# Editing a nanobody against the Cyn operon transcriptional activator

Our target was the Cyn operon transcriptional activator from Pannonibacter phragmitetus.

Target sequence: MLRDMSDTLAFIEVAERGCFTAAAESLRTSKARISKKVQDLEQRLGVQLFHRTTRTIRLTEAGTIYFERCRGLVRLISDAESAVGSARVPVRKCALNSSRGLGVSSL

Starting nanobody, numbered sequentially along the chain: QVQLQESGGGLVQAGGSLRLSCAASEHIPGINATGWFRQAPGKEREFVAAITLLLGRTYYADSVKGRFTISRDNAKRTQYLQMSSLKPEDTAVYYCAAAERLDGDPSRWEYDYWGQGTQVTVSS

Every structure and every verdict on binding you will meet here came from computation, not from experiment.

## 1. G30E and E100H

We began with G30E in CDR1 and E100H in CDR3. G30 had grazed the target's R58, and E100 its R17, G18 and T56. The consequence for complex formation was a predicted gain, so this mutant became the template, our best design so far. E30 formed a salt bridge with R58, while H100 stayed peripheral. The charge pairing was the likelier cause, though neither edit was tested alone.

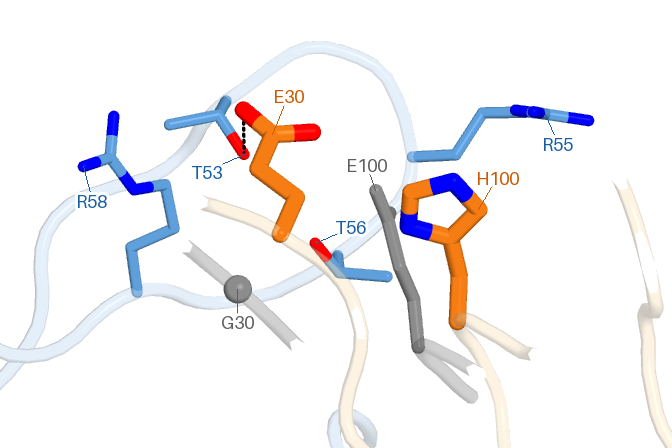
G30E and E100H near target T53, R55, T56 and R58, with old side chains gray, new ones orange and target residues blue. Throughout, dashed lines are the polar contacts of just the one model drawn; the text follows the consensus of the predictions, so the two can differ.

## 2. R101S and D103N

Both edits lay in CDR3. R101 had touched the target's C19 and hydrogen-bonded to its R55 backbone, while D103 sat against A22, near the like-charged E25. As a result of the pair, predicted affinity decreased. N103 kept A22, but S101 lost both partners, and the pose shifted. Serine's short reach probably cost more than removing the repulsion gained.

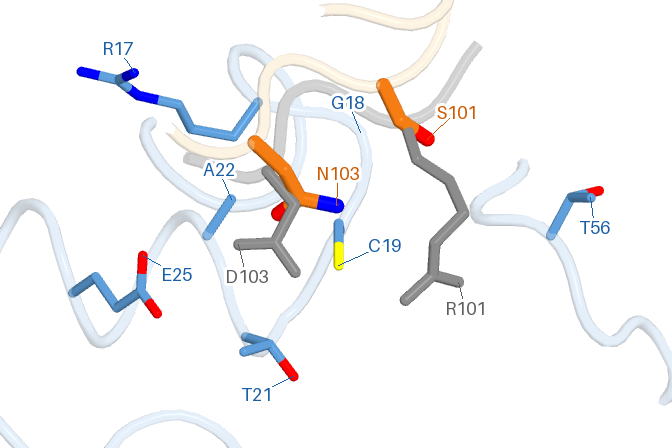
R101S and D103N beside target C19, A22 and E25.

## 3. L55P

In CDR2, L55 had rested on the target's I12, E16 and F67, its backbone bonded to E16. With proline there, binding was expected to be far poorer. No reliable pose emerged. Remember that proline lacks an amide hydrogen and constrains the backbone, either of which could have upset this loop.

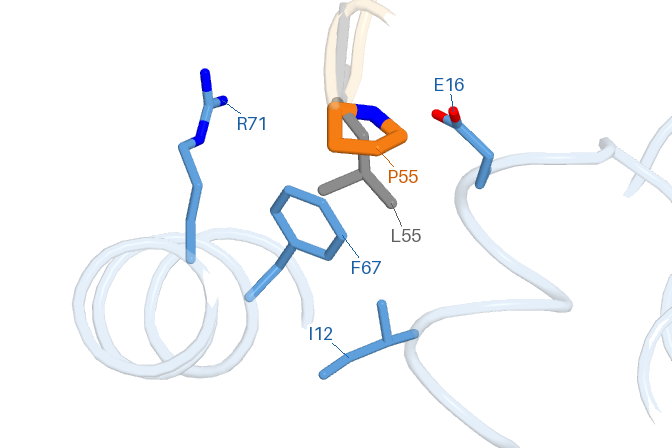
L55P, overlaid on the earlier pose, with target I12, E16, F67 and R71.

## 4. L54R

Next door, L54 had contacted the target's A15 and F67, with a backbone hydrogen bond to R71. For L54R, modelled binding improved, giving us a new template. The pose shifted, and arginine kept those contacts while reaching target L59 and bonding to the A15 backbone. The binder's R57 also settled against target E16. A long stem with a polar tip apparently suited this site.

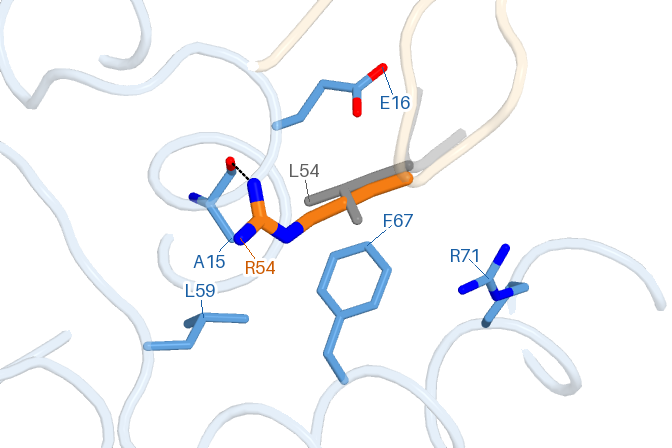
L54R among target A15, L59, F67 and R71.

## 5. R54K and D103E

Now take that arginine, lying against the target's A15, L59 and F67, and D103, against its A22. Making them lysine and glutamate brought a predicted gain, and both edits entered the template. K54 gave up L59 and the bond to A15, so those were evidently dispensable. E103 added target T21 and no longer sat close to E25. Its extra carbon may have eased the repulsion, but we could not divide the credit.

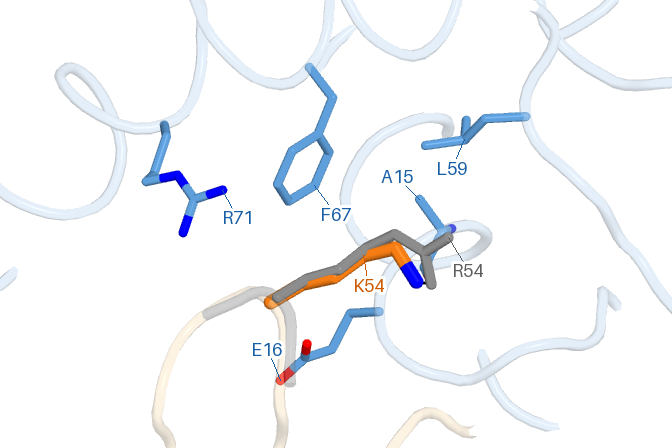
R54K with target A15, L59, F67 and R71.

## 6. E30L and N32R

Back in CDR1, E30 had held its salt bridge to target R58 and a hydrogen bond to T56, while N32 skimmed A15 through G18. With these edits, computed affinity fell sharply. L30 kept only nonpolar contact, and the binder's E103 left target T21. R32 bonded to the target's A15 and I57 backbones, which seemingly could not make up for the lost charge pair.

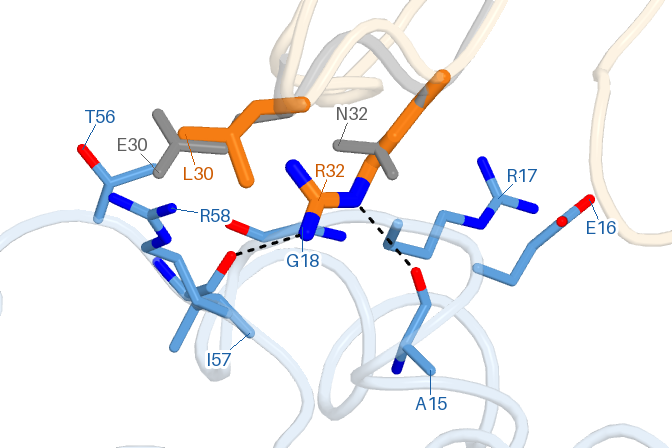
E30L and N32R near target A15, R17, G18, T56, I57 and R58.

## 7. L102W and E103D

L102 had leaned on the target's R17, also gripping it through backbone hydrogen bonds, and E103 had covered T21 and A22. If both edits were made, binding was likely to be much poorer. The mutant could not be placed with confidence. Since earlier templates had tolerated D103, the bulky tryptophan was the stronger suspect.

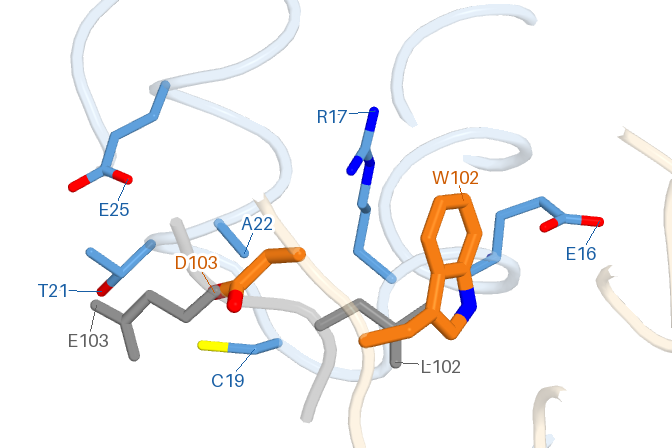
L102W and E103D beside target R17, T21, A22 and E25.

## 8. N32D and E103D

Here N32, at the fringe of the target's A15 through G18, and E103, on its T21 and A22, both became aspartate. Predicted binding worsened greatly, leaving no trustworthy pose. Perhaps a new negative charge near target E16 was unwelcome, but we had no contacts to check that against.

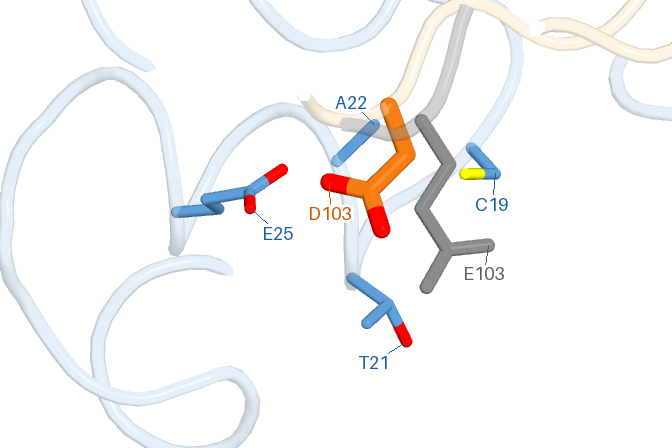
E103D, superimposed on the earlier pose, with target T21, A22 and E25.

## 9. R57K and G104R

The binder's R57, in CDR2, had formed salt bridges with target E13 and E16, and the G104 backbone had bonded to E25. The two edits meant a predicted loss. K57 merely brushed E16, R104 lost the backbone bond, and E103 slipped off target T21. Lysine kept the charge, but apparently could not span both glutamates as arginine's broad tip had.

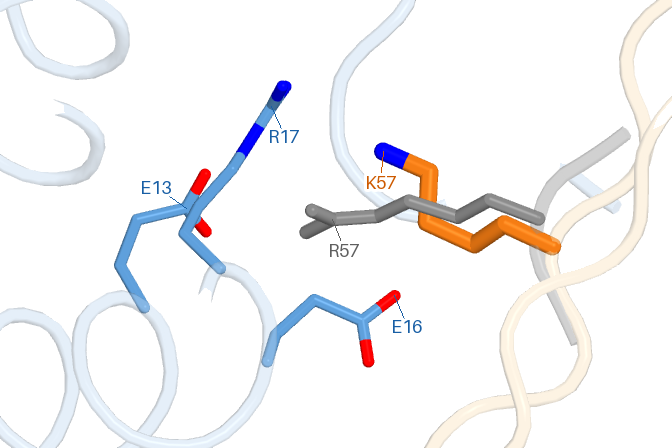
R57K facing target E13, E16 and R17.

## 10. E30Y and N32Y

We returned to E30, paired with the target's T56 and R58, and to the loosely engaged N32. With tyrosine at both, predicted affinity dropped steeply. Y30 still touched T56 and R58 but made no polar bonds to them. Y32 met target R17 and G18 and bonded to the I57 backbone. Again, added contact seemed a poor trade for the salt bridge, though crowding at 32 could also have hurt.

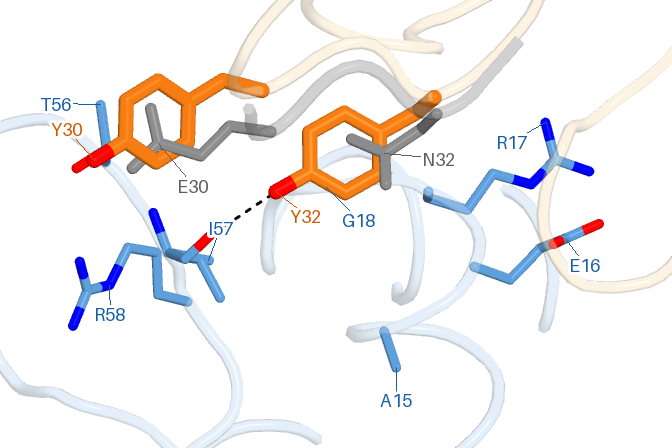
E30Y and N32Y near target R17, G18, T56, I57 and R58.

## 11. R101S and G104D

R101 had reached the target's C19 and R55, and G104 its E25. With serine and aspartate in their places, binding was expected to be poorer. The pose moved, S101 only skimmed C19, and D104 exchanged a backbone bond for a like charge beside E25. Both changes plausibly contributed.

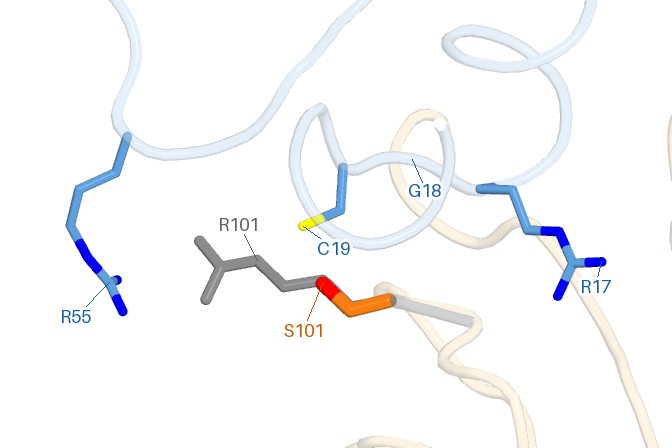
R101S with target R17, G18, C19 and R55.

## 12. R101K

This time R101 changed alone, with its contact to target C19 and its bond to the R55 backbone at stake. Modelled binding held about level, and the template stayed. Lysine kept C19 but lost the bond, suggesting that a long, positive side chain mattered more than that particular bond.

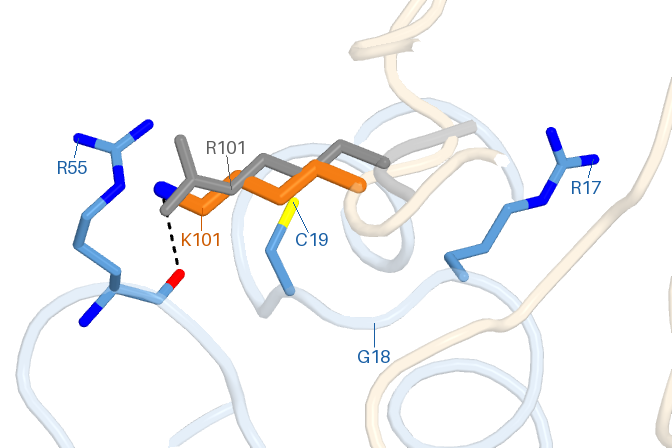
R101K alongside target C19 and R55.

## 13. R57H and L102Q

The binder's R57 had bridged target E13 and E16, and L102 had lain along R17. Editing both produced a large predicted loss, with no dependable pose. Histidine is shorter and mostly neutral, so it probably could not sustain the salt bridges. Glutamine's share remained unknown.

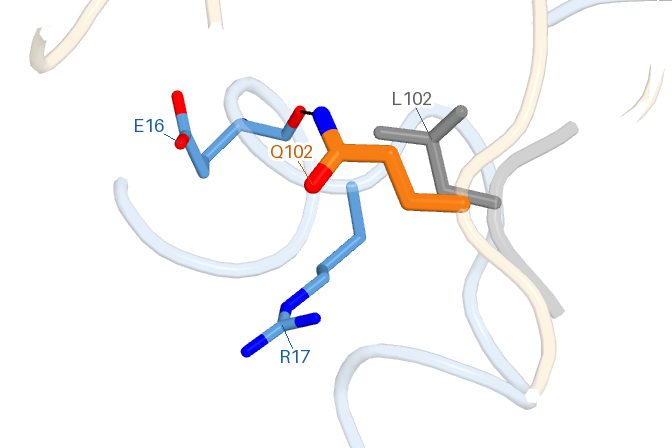
L102Q next to target E16 and R17.

## 14. R57I and G104M

Next came hydrophobic replacements for R57, partner of the target's E13 and E16, and G104, partner of its E25. As a result, computed affinity decreased drastically, and the complex could not be modelled convincingly. Isoleucine offers acids no charge partner, and methionine may have crowded the glycine's site.

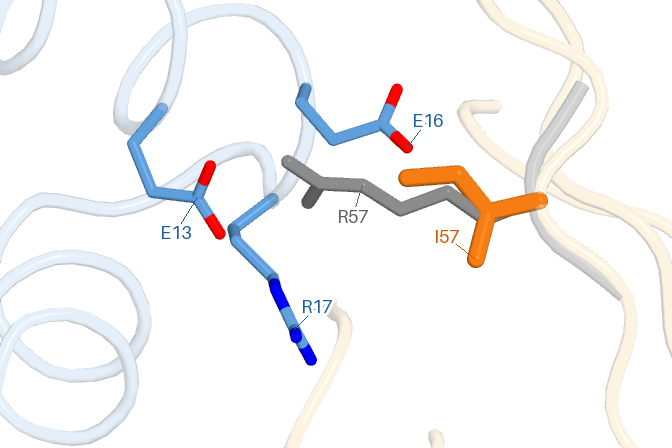
R57I, laid over the earlier pose, with target E13, E16 and R17.

## 15. G104R

What about G104R by itself, where the glycine backbone had bonded to the target's E25? Binding was predicted to be poorer. Arginine touched E25 but formed no salt bridge, the backbone bond vanished, and the binder's E103 lost target T21 and A22. Glycine's small size or flexibility probably let this loop seat itself.

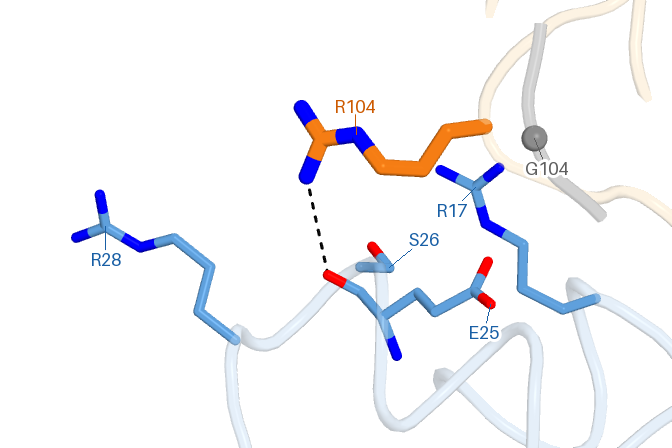
G104R near target R17, E25, S26 and R28.

## 16. L55F and R101K

In this template, L55 had nestled against the target's E16, F67 and V74, while R101 met its C19 and R55. Predicted binding worsened markedly. F55 added target I12 and R71, and K101 kept C19, but the binder's L102 lost a backbone bond to target R17. Since R101K alone had been about neutral, suspicion fell on phenylalanine, whose ring may have strained the fit despite touching more.

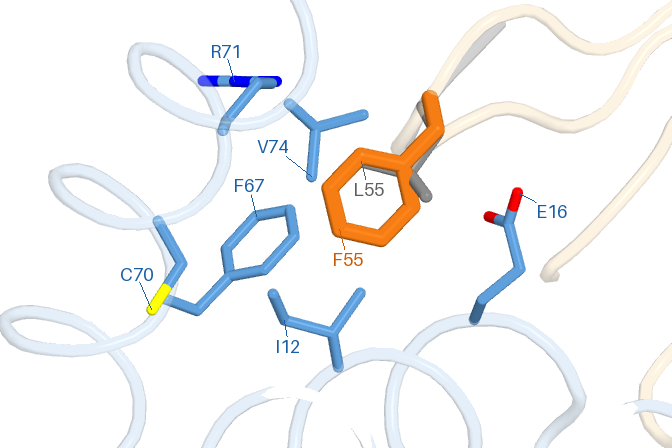
L55F amid target I12, E16, F67, R71 and V74.

## 17. L102W

Here tryptophan alone replaced L102, the residue fastened to the target's R17. The consequence was a severe predicted loss, and no credible pose. So this edit needed no help from E103D to do harm. Its bulk probably prevented the close approach that backbone pairing requires.

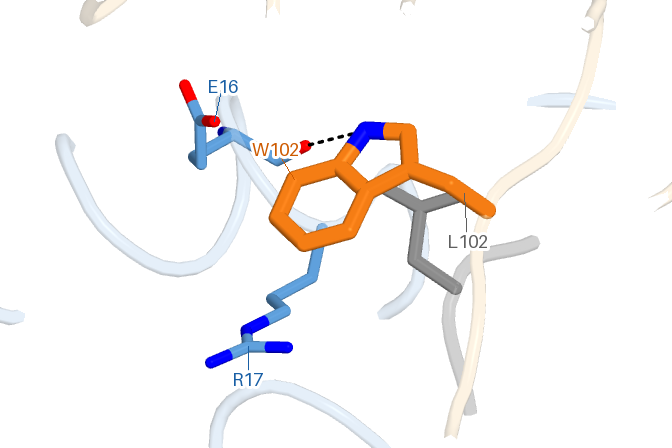
L102W beside target E16 and R17.

## 18. R101Q and G104H

Once more, R101 had engaged the target's C19 and R55, and G104 its E25. With glutamine and histidine, predicted affinity decreased. Q101 kept only C19, while H104 retained the backbone bond to E25 and added a side-chain bond. However, the binder's K54 lost its bond to target R71, and E103 lost T21. The local gain seemingly came at the expense of the wider fit.

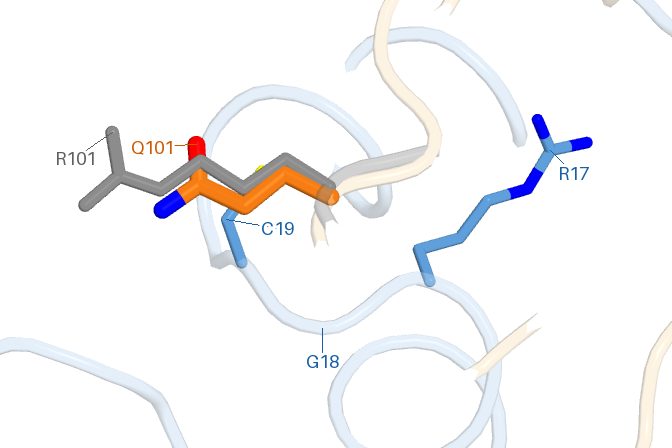
R101Q, with the old binder overlaid on the new pose, near target R17, G18 and C19.

## 19. R57N and E103D

The binder's R57 had paired with target E13 and E16, and E103 had rested on T21 and A22. With both shortened, binding was expected to be far poorer. N57 managed a hydrogen bond to E16 but no salt bridges. D103 lost T21 and again sat near E25. Each edit appeared to spoil the charge match.

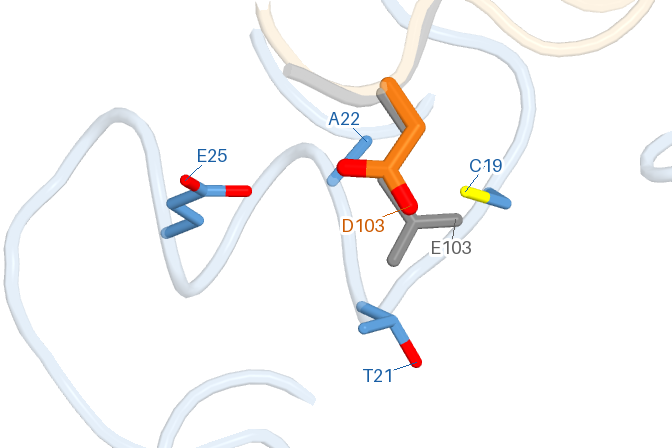
E103D with target T21, A22 and E25.

## What this target wants

The best design was mutant 5, carrying G30E, L54K, E100H and D103E relative to the start. Its predicted binding was far better, although the modelled interface earned only moderate confidence.

Final sequence: QVQLQESGGGLVQAGGSLRLSCAASEHIPEINATGWFRQAPGKEREFVAAITLKLGRTYYADSVKGRFTISRDNAKRTQYLQMSSLKPEDTAVYYCAAAHRLEGDPSRWEYDYWGQGTQVTVSS

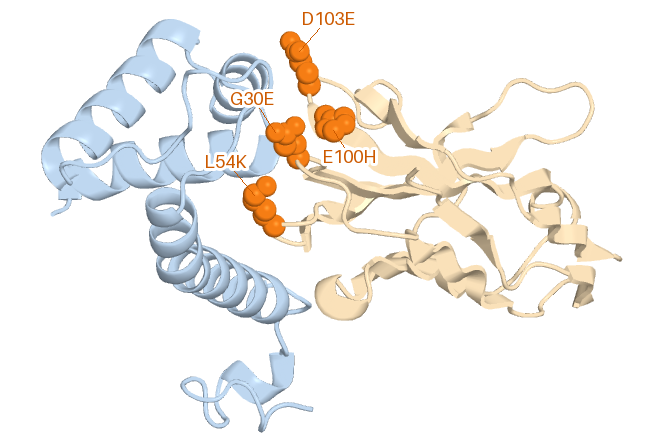
The final complex, with the target pale blue, the binder pale orange and the side chains that differ from the start as orange spheres.

So what did the predictions favor? In CDR1, they favored glutamate at 30, facing the target's R58 and T56. In CDR2, they favored arginine at 57 for the target's E13 and E16, with the unedited T52 also bonding to E16. Position 54 suited a long, positive side chain over target A15 and F67, and 55 suited leucine against F67 and V74.

In CDR3, they favored arginine or lysine at 101 beside target C19, leucine at 102 along R17, glutamate at 103 over T21 and A22, and glycine at 104 by E25. Some of these preferences, notably at 30, 57 and 103, rested entirely on paired edits.

The predictions argued against proline or phenylalanine at 55, tryptophan at 102, side chains at 104, and giving up the salt bridges at 30 and 57. No mutant that replaced N32 helped either. Above all, extra contacts were no bargain when they came with the loss of charge pairs or backbone bonds.